# Mutating an antibody Fv against an RlpA family protein

The target was a septal ring lytic transglycosylase RlpA family protein from Nitrobacteraceae.

Target sequence: MRLITSRICSWVFGGLLLSALSPHAFAGDVASYYGSESGTHTANGERFDPLGRTCAHRTYPFGTLLRVTYRGRTAVCRVNDRGPSHRLQPPRTLDVSLGIARSLDLVAAGVGPVTIEVVP

Starting Fv, numbered sequentially along each chain: VH: EVQLQESGPGLVKPSQSLSLTCTVTGYSISRGLPWNWLRQLPGNKLEWMGYIDSNGKTSYNPSLKRRISITRDTSKNQFFLQLNSVTTEDTATYYCARTGGSIPTLFVYWGQGTSVTVSS VL: DIQMTQTTSSLSASLGDRVTISCRASQDISGNLNWYQQKPDGTVKLLIYYASLLFSGVPSRFSGSGSGTDYSLTISNLDQDDIATYFCQQGYSSPATFGGGTKLEIK

Backbone model:
Amino acid sequence: MRLITSRICSWVFGGLLLSALSPHAFAGDVASYYGSESGTHTANGERFDPLGRTCAHRTYPFGTLLRVTYRGRTAVCRVNDRGPSHRLQPPRTLDVSLGIARSLDLVAAGVGPVTIEVVP
Amino acid sequence: EVQLQESGPGLVKPSQSLSLTCTVTGYSISRGLPWNWLRQLPGNKLEWMGYIDSNGKTSYNPSLKRRISITRDTSKNQFFLQLNSVTTEDTATYYCARTGGSIPTLFVYWGQGTSVTVSS
Amino acid sequence: DIQMTQTTSSLSASLGDRVTISCRASQDISGNLNWYQQKPDGTVKLLIYYASLLFSGVPSRFSGSGSGTDYSLTISNLDQDDIATYFCQQGYSSPATFGGGTKLEIK
């Protein structure tokens, strides 16, 4: 499993979402991306292809297809890895391959809020 | 727009410490991405010096690790370079840069650079 | 450390030309090769990452290719704005290391 060399930013700044009562309970998904410098194999044993169409998630079963949306751009990734680490501050919920990050136009931003839908 | 700006003294005497500030606007240094210092020595010799991550942990080029310190002040959205015991060989243009996602070796945005001369 | 070599330190070409800048690594870097543009004022911008992927906002007349130890940057239809020094950089292992640069001039 590849643990993250990167950090999550963002949700600290404006306070999350609509709350005058500090409800982190409504925080959405946050994604970043990673490359081959973090290791050569993913948690399911595959050779990691940073230009592929894969992602890391803490709990979705390997093989799950996720439709990920970032600022109106959509891509599908297959879960083949675990992470990101719970220790990251601010926390992230998804790491995508560099190939997926490019499809989402996420590379410049580095990290950002996403929506995640399981593809049936 | 993400902007990075280096600042500090342009002239430092040998054996003293070099101290530089990188001021970041349009992006929070707490967003979970590493923040780097690099330098360009005479003869177009670009050298990665080190980074500080969003948890405050550092990683340094082994060639500098006894002399370098990178710190941050998240309330000012700034991070800092200190290079101790400088010699004329530390004369360079110094850059700060943001890393791309969880890829510590991808330098997405750079500051404008600041020239530092080490001379008696 | 992985050494990066750009054997051509200076290159002169005409507006509208196509030029290719070469970069070689001292070992296989598996496509983990980035290209940067440094303008005469010292400004540095990412052009290409992972050998061939174009960074956001970079004109498509820039392209990268290569594998293993040998990589190249191609600039088509040279424009006055392309006067710069171009650096390759391996991202395969820490510390990140850079080539010595290729200065492009328009004659």

All structures and outcomes here were computed rather than measured, and real binding may differ.

## Round 1: heavy Arg31→Lys/Val108→Gly

In the starting design, the first parent, heavy Arg31 lay against target Val111 and hydrogen-bonded to its backbone. Heavy Val108, in CDR-H3, only grazed target Val107 and Ala108.

The variant was expected to be a much weaker binder. It could not be placed reliably on the target, so no contacts explained the loss. Glycine may have loosened CDR-H3, but neither mutation was tested alone.

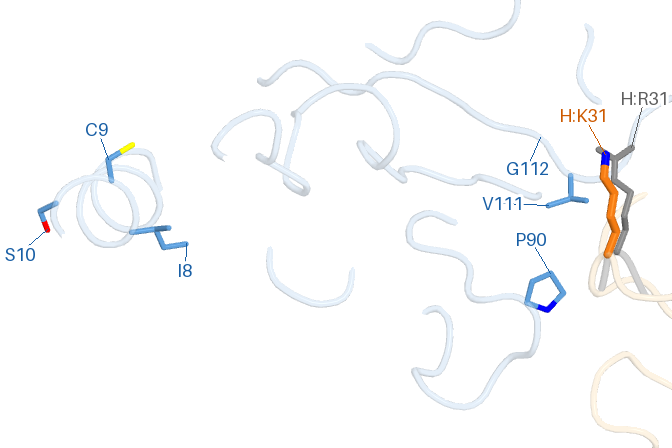
Heavy Arg31→Lys near target Pro90 and Val111, with the old side chain gray, the new one orange and target residues blue. Throughout, dashed lines are the polar contacts of just the one model drawn; only those that persist from model to model count as bonds in the text.

## Round 2: heavy Ser54→Pro and light Leu53→Arg/Phe55→Ile

Heavy Ser54 hydrogen-bonded to the backbone of target Gln89. In CDR-L2, light Leu53 rested on target Leu51 and Arg102, and light Phe55 covered target Val107 and Ala108.

The modelled interface deteriorated sharply, leaving no trustworthy pose, and the parent stayed. Any of the three could have contributed: proline removed a hydroxyl, arginine brought positive charge toward target Arg102, and isoleucine lacked the flat ring.

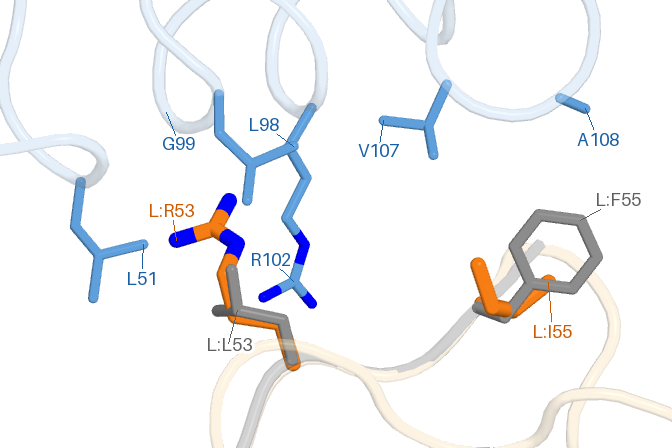
Light Leu53→Arg/Phe55→Ile laid onto the parent's pose, beside target Leu51, Arg102, Val107 and Ala108.

## Round 3: heavy Ser102→Arg and light Phe55→Leu

Heavy Ser102, in CDR-H3, paired backbone to backbone with target Tyr33, touched target Tyr34 and hydrogen-bonded to target Arg92. Light Phe55 sat on target Val107 and Ala108.

This pair was computed to be strongly unfavorable and was dropped. Without a dependable pose, the cost of a bulkier residue in CDR-H3 could not be separated from that of losing the ring.

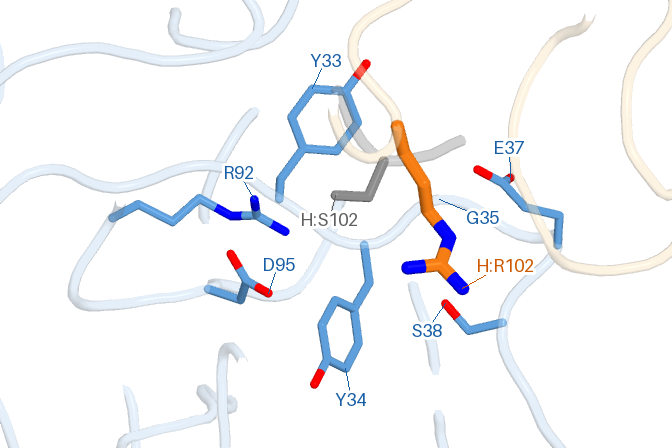
Heavy Ser102→Arg with target Tyr33, Tyr34, Arg92 and Asp95.

## Round 4: heavy Asn55→Ser/Ser102→Arg and light Gly31→Lys

Heavy Ser102 engaged target Tyr33, Tyr34 and Arg92 as before. Heavy Asn55 brushed target Arg87 and Gln89, while light Gly31 had no lasting contact.

The modelled interface improved, and this became the parent. Heavy Arg102 kept the backbone pairing and the contact with target Tyr34, and formed a salt bridge to target Asp95 despite the like charge of target Arg92 nearby. Heavy Ser55 and light Lys31 made little or no contact, so the arginine was the likeliest contributor, though unproven. Its acceptance here pointed to light Phe55→Leu as the problem in round 3.

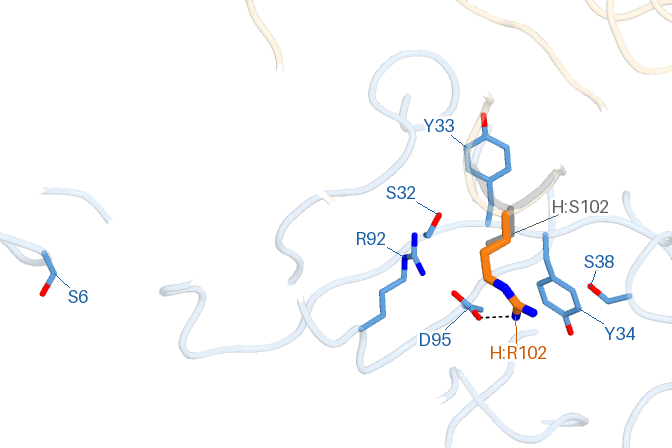
Heavy Ser102→Arg among target Ser32, Tyr33, Tyr34, Arg92 and Asp95.

## Round 5: heavy Gly32→Val/Thr99→Ser

Heavy Gly32, in CDR-H1, used its backbone to hydrogen-bond with target Gln89 and Arg92. Heavy Thr99 made no consistent contact.

The result was expected to be a stronger binder, and both mutations were carried forward. Heavy Val32 settled against target Gln89 and Val111, while heavy Ser99 stayed off the target. Elsewhere, heavy Arg31 gained contact with target Val111, heavy Arg98 bonded to the backbone of target Ala109, and heavy Arg102 reached target Ser32. Valine's nonpolar packing probably outweighed glycine's lost bonds, although the serine may have helped indirectly.

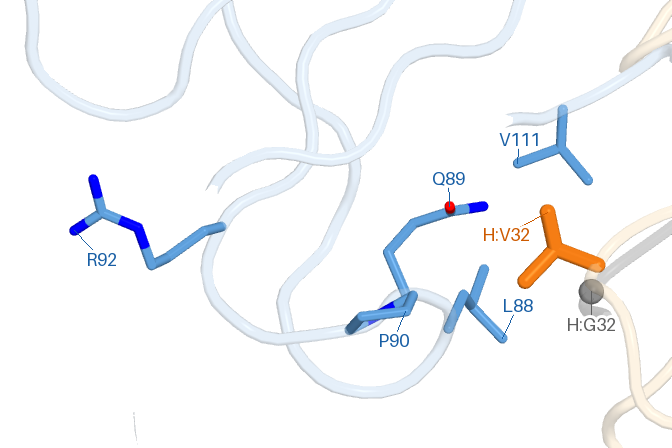
Heavy Gly32→Val beside target Gln89, Arg92 and Val111.

## Round 6: heavy Arg102→Tyr and light Tyr50→Met

Besides its backbone pairing and salt bridge, heavy Arg102 touched target Ser32, Tyr34 and Gln89. Light Tyr50 lay across target Pro50, Leu51 and Leu98.

The change was computed to be unfavorable, so the parent stood. Heavy Tyr102 kept the pairing and hydrogen-bonded to target Arg92, but lost target Tyr34, Gln89 and Asp95. Light Met50 retained the tyrosine's partners, and heavy Ile103 gained target Leu98. The arginine's lost contacts may have mattered, or flexible methionine may have fitted less well than a ring.

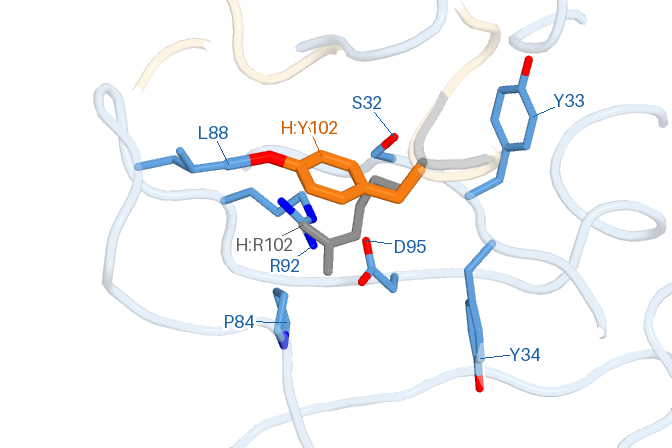
Heavy Arg102→Tyr with target Ser32, Tyr33, Arg92 and Asp95.

## Round 7: heavy Leu33→Met/Tyr109→Leu and light Tyr50→Phe

Heavy Leu33 covered target Gly110 and Val111, heavy Tyr109 leaned on target Ala108, and light Tyr50 spanned target Pro50, Leu51 and Leu98.

A weaker binder was expected, and the set was discarded. Heavy Met33 kept the same neighbors, but heavy Leu109 fell out of contact and light Phe50 lost target Pro50. Heavy Arg98 also released target Ala109, and heavy Arg102 left target Ser32. Several small losses plausibly added up.

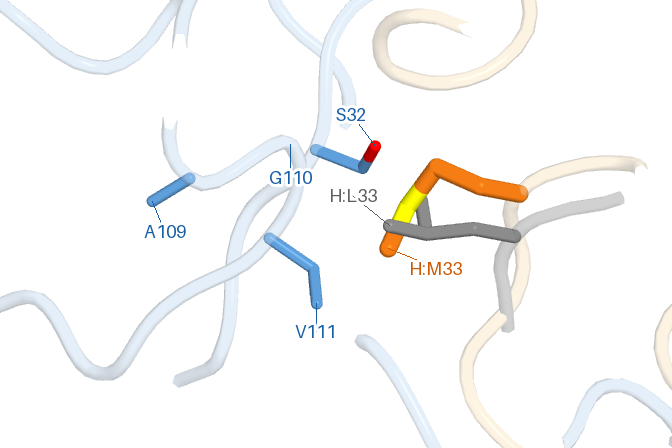
Heavy Leu33→Met near target Ala109, Gly110 and Val111.

## Round 8: heavy Gly100→Ile/Gly101→Phe

Both CDR-H3 glycines lay by target Tyr33: heavy Gly100 skimmed it, and heavy Gly101 hydrogen-bonded to it through the loop's backbone.

The modelled interface deteriorated severely, and the parent was retained. No credible pose emerged. The loop probably passed too close to the target for large side chains, or needed backbone angles that favor glycine.

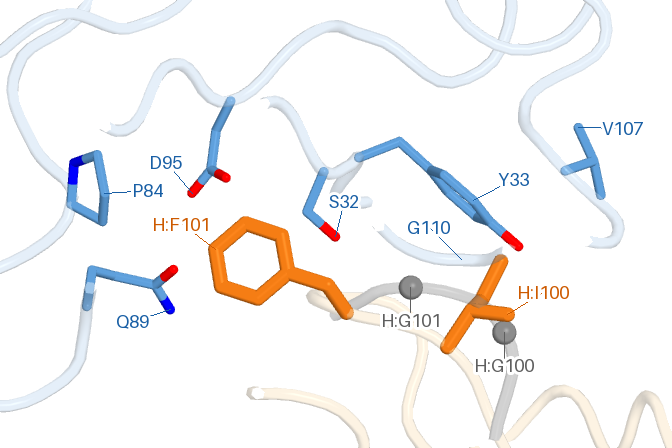
Heavy Gly100→Ile/Gly101→Phe laid onto the parent's pose, near target Ser32, Tyr33 and Asp95.

## Round 9: heavy Gly100→Met/Tyr109→Val

Heavy Gly100 made only glancing contact with target Tyr33, and heavy Tyr109 rested on target Ala108.

Computed to be highly unfavorable, the pair was rejected, with no reliable placement to inspect. Sparing heavy Gly101 had not been enough, which suggested that position 100 itself needed to stay small, though losing the tyrosine may also have hurt.

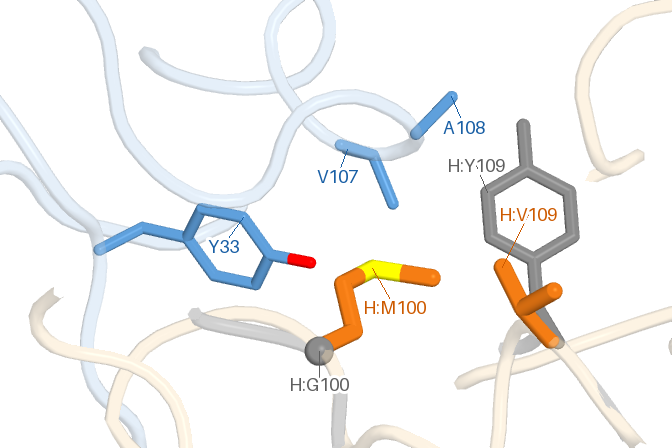
Heavy Gly100→Met/Tyr109→Val laid onto the parent's pose, with target Tyr33, Val107 and Ala108.

## Round 10: heavy Gly100→Leu/Gly101→Gln

The glycines beside target Tyr33 were replaced again, now with a polar side chain at the backbone-bonded position 101.

This variant was expected to be a far weaker binder than the parent, which stayed. Its pose was again uncertain. Since the glutamine pair failed as the phenylalanine pair had, size or loop geometry seemed more important than polarity.

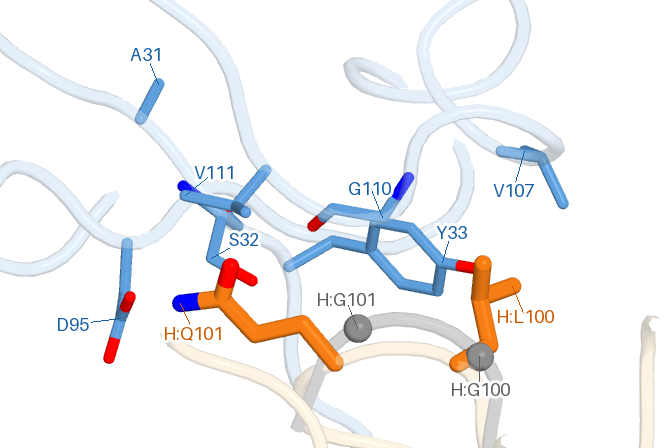
Heavy Gly100→Leu/Gly101→Gln laid onto the parent's pose, beside target Ser32, Tyr33 and Val107.

## Round 11: heavy Ile103→Asn/Pro104→Ile and light Asn32→Asp

Heavy Ile103 lay along target Tyr33, Tyr34 and Gly35, and heavy Pro104 met target Glu37. Light Asn32 just reached target Ser36.

The modelled interface deteriorated, and nothing was kept. The backbones of heavy Asn103 and Ile104 hydrogen-bonded to target Glu37, and the former also to target Tyr33. Light Asp32 bonded to target Ser36 but sat near the like charge of target Glu37. The added bonds apparently could not offset that repulsion and the lost packing on target Tyr34 and Gly35.

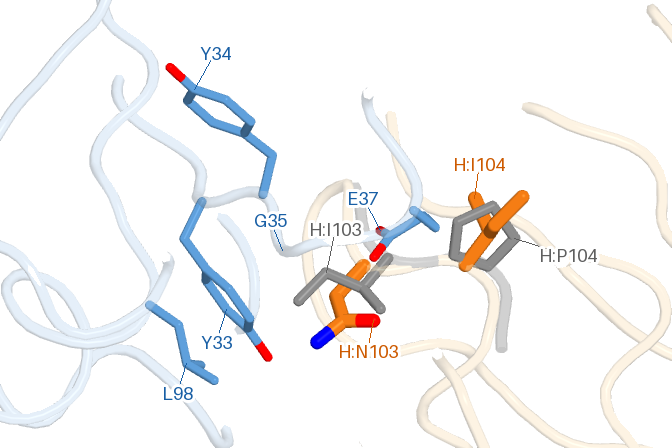
Heavy Ile103→Asn/Pro104→Ile with target Tyr33, Tyr34, Gly35 and Glu37.

## Round 12: heavy Arg31→Phe/Pro34→Ile

In CDR-H1, heavy Arg31 leaned on target Val111, while heavy Pro34 had no persistent contact.

The mutations were computed to be favorable, giving a new parent. Heavy Phe31 spanned target Pro91 and Val111, and heavy Ile34 remained off the target. Heavy Tyr27 traded its backbone bond with target Ala109 for packing on target Val111. Heavy Arg102 lost target Ser32 and its salt bridge, so that bridge appeared dispensable. A ring probably suited this nonpolar patch better than arginine, though removing the proline may also have reshaped the loop.

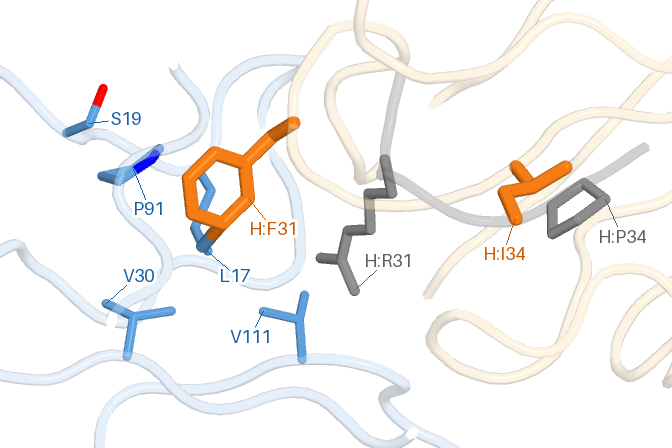
Heavy Arg31→Phe/Pro34→Ile near target Val30, Pro91 and Val111.

## Round 13: heavy Gly26→Asp and light Phe55→Glu

Heavy Gly26 had no regular partner on the target, whereas light Phe55 still covered target Val107 and Ala108.

The variant was expected to be a weaker binder and was set aside. Heavy Asp26 found no partner, and light Glu55 scarcely touched the patch. Light Ser56 lost its hydrogen bond to target Asp105, although the backbone of light Leu54 gained one to target Arg102. A carboxylate was presumably a poor cover for this nonpolar surface.

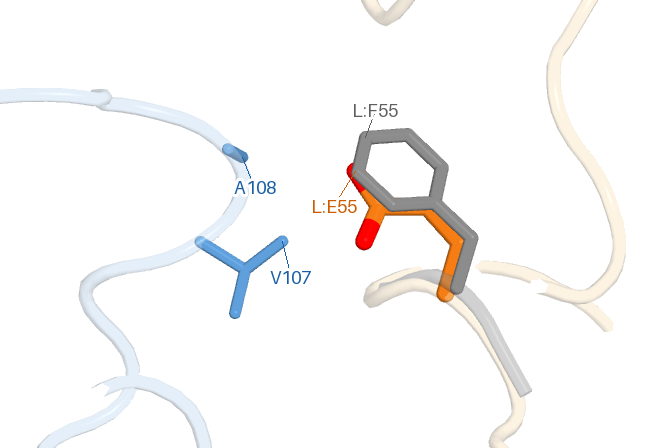
Light Phe55→Glu beside target Val107 and Ala108.

## Round 14: heavy Leu33→Ala and light Leu53→Tyr

Heavy Leu33 sat over target Gly110 and Val111, and light Leu53 lay against target Arg102.

The modelled interface deteriorated, and the parent remained. Heavy Ala33 lost contact, light Tyr53 touched target Leu51 and Arg102, and the pose shifted. Heavy Arg102 regained its salt bridge and heavy Tyr109 engaged target Ala108, but heavy Phe31 left target Pro91 and heavy Arg98 lost its bond to target Ala108. The leucine's bulk may have helped seat CDR-H1, though the new tyrosine could also have driven the shift.

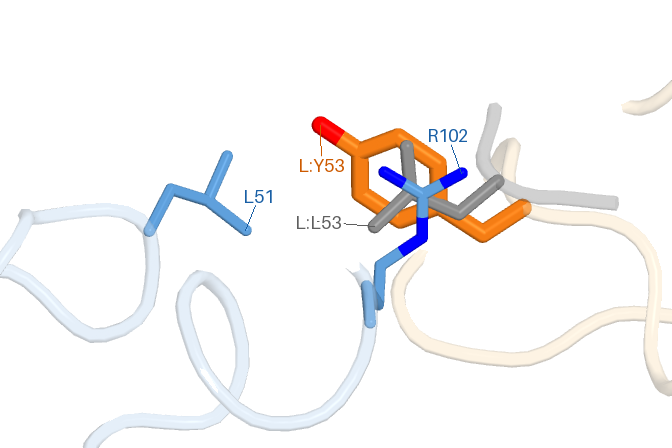
Light Leu53→Tyr with target Leu51 and Arg102.

## The final design and what the predictions favored

The best design came from round 12: VH: EVQLQESGPGLVKPSQSLSLTCTVTGYSISFVLIWNWLRQLPGNKLEWMGYIDSSGKTSYNPSLKRRISITRDTSKNQFFLQLNSVTTEDTATYYCARSGGRIPTLFVYWGQGTSVTVSS VL: DIQMTQTTSSLSASLGDRVTISCRASQDISKNLNWYQQKPDGTVKLLIYYASLLFSGVPSRFSGSGSGTDYSLTISNLDQDDIATYFCQQGYSSPATFGGGTKLEIK

It carried heavy Arg31→Phe/Gly32→Val/Pro34→Ile/Asn55→Ser/Thr99→Ser/Ser102→Arg and light Gly31→Lys. Its interface was confidently modelled, and it was expected to be a much stronger binder than the start.

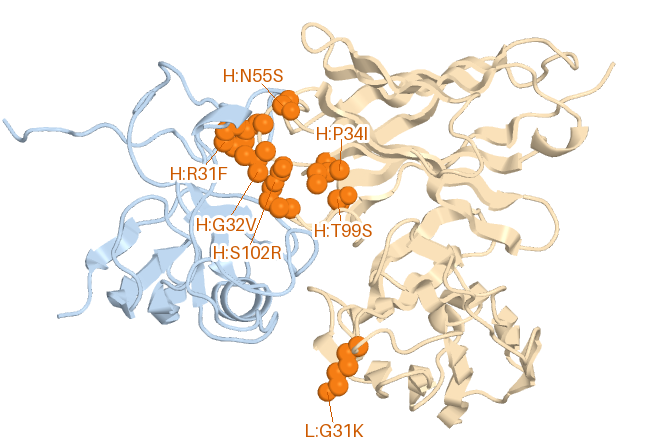
The final complex, with the target pale blue, the binder pale orange and side chains differing from the start as orange spheres.

The predictions favored nonpolar cover for target Pro91, Gly110 and Val111: a ring at heavy 31, valine at heavy 32 and leucine at heavy 33, flanked by heavy Tyr27. Along target Tyr33 to Glu37, they favored glycines at heavy 100 and 101, a backbone-paired arginine at heavy 102, and packing from heavy Ile103 and Pro104. Heavy Arg98 held the backbone of target Ala108 and Ala109, while the rings of light Tyr49, Tyr50 and Phe55 covered target Leu51, Leu98, Val107 and Ala108.

Because mutations always came in groups, individual preferences remained inferences. The predictions argued against enlarging the CDR-H3 glycines, removing the rings at light 55 or heavy 109, shortening heavy Leu33, placing an acid beside target Glu37, and trading nonpolar packing for extra hydrogen bonds.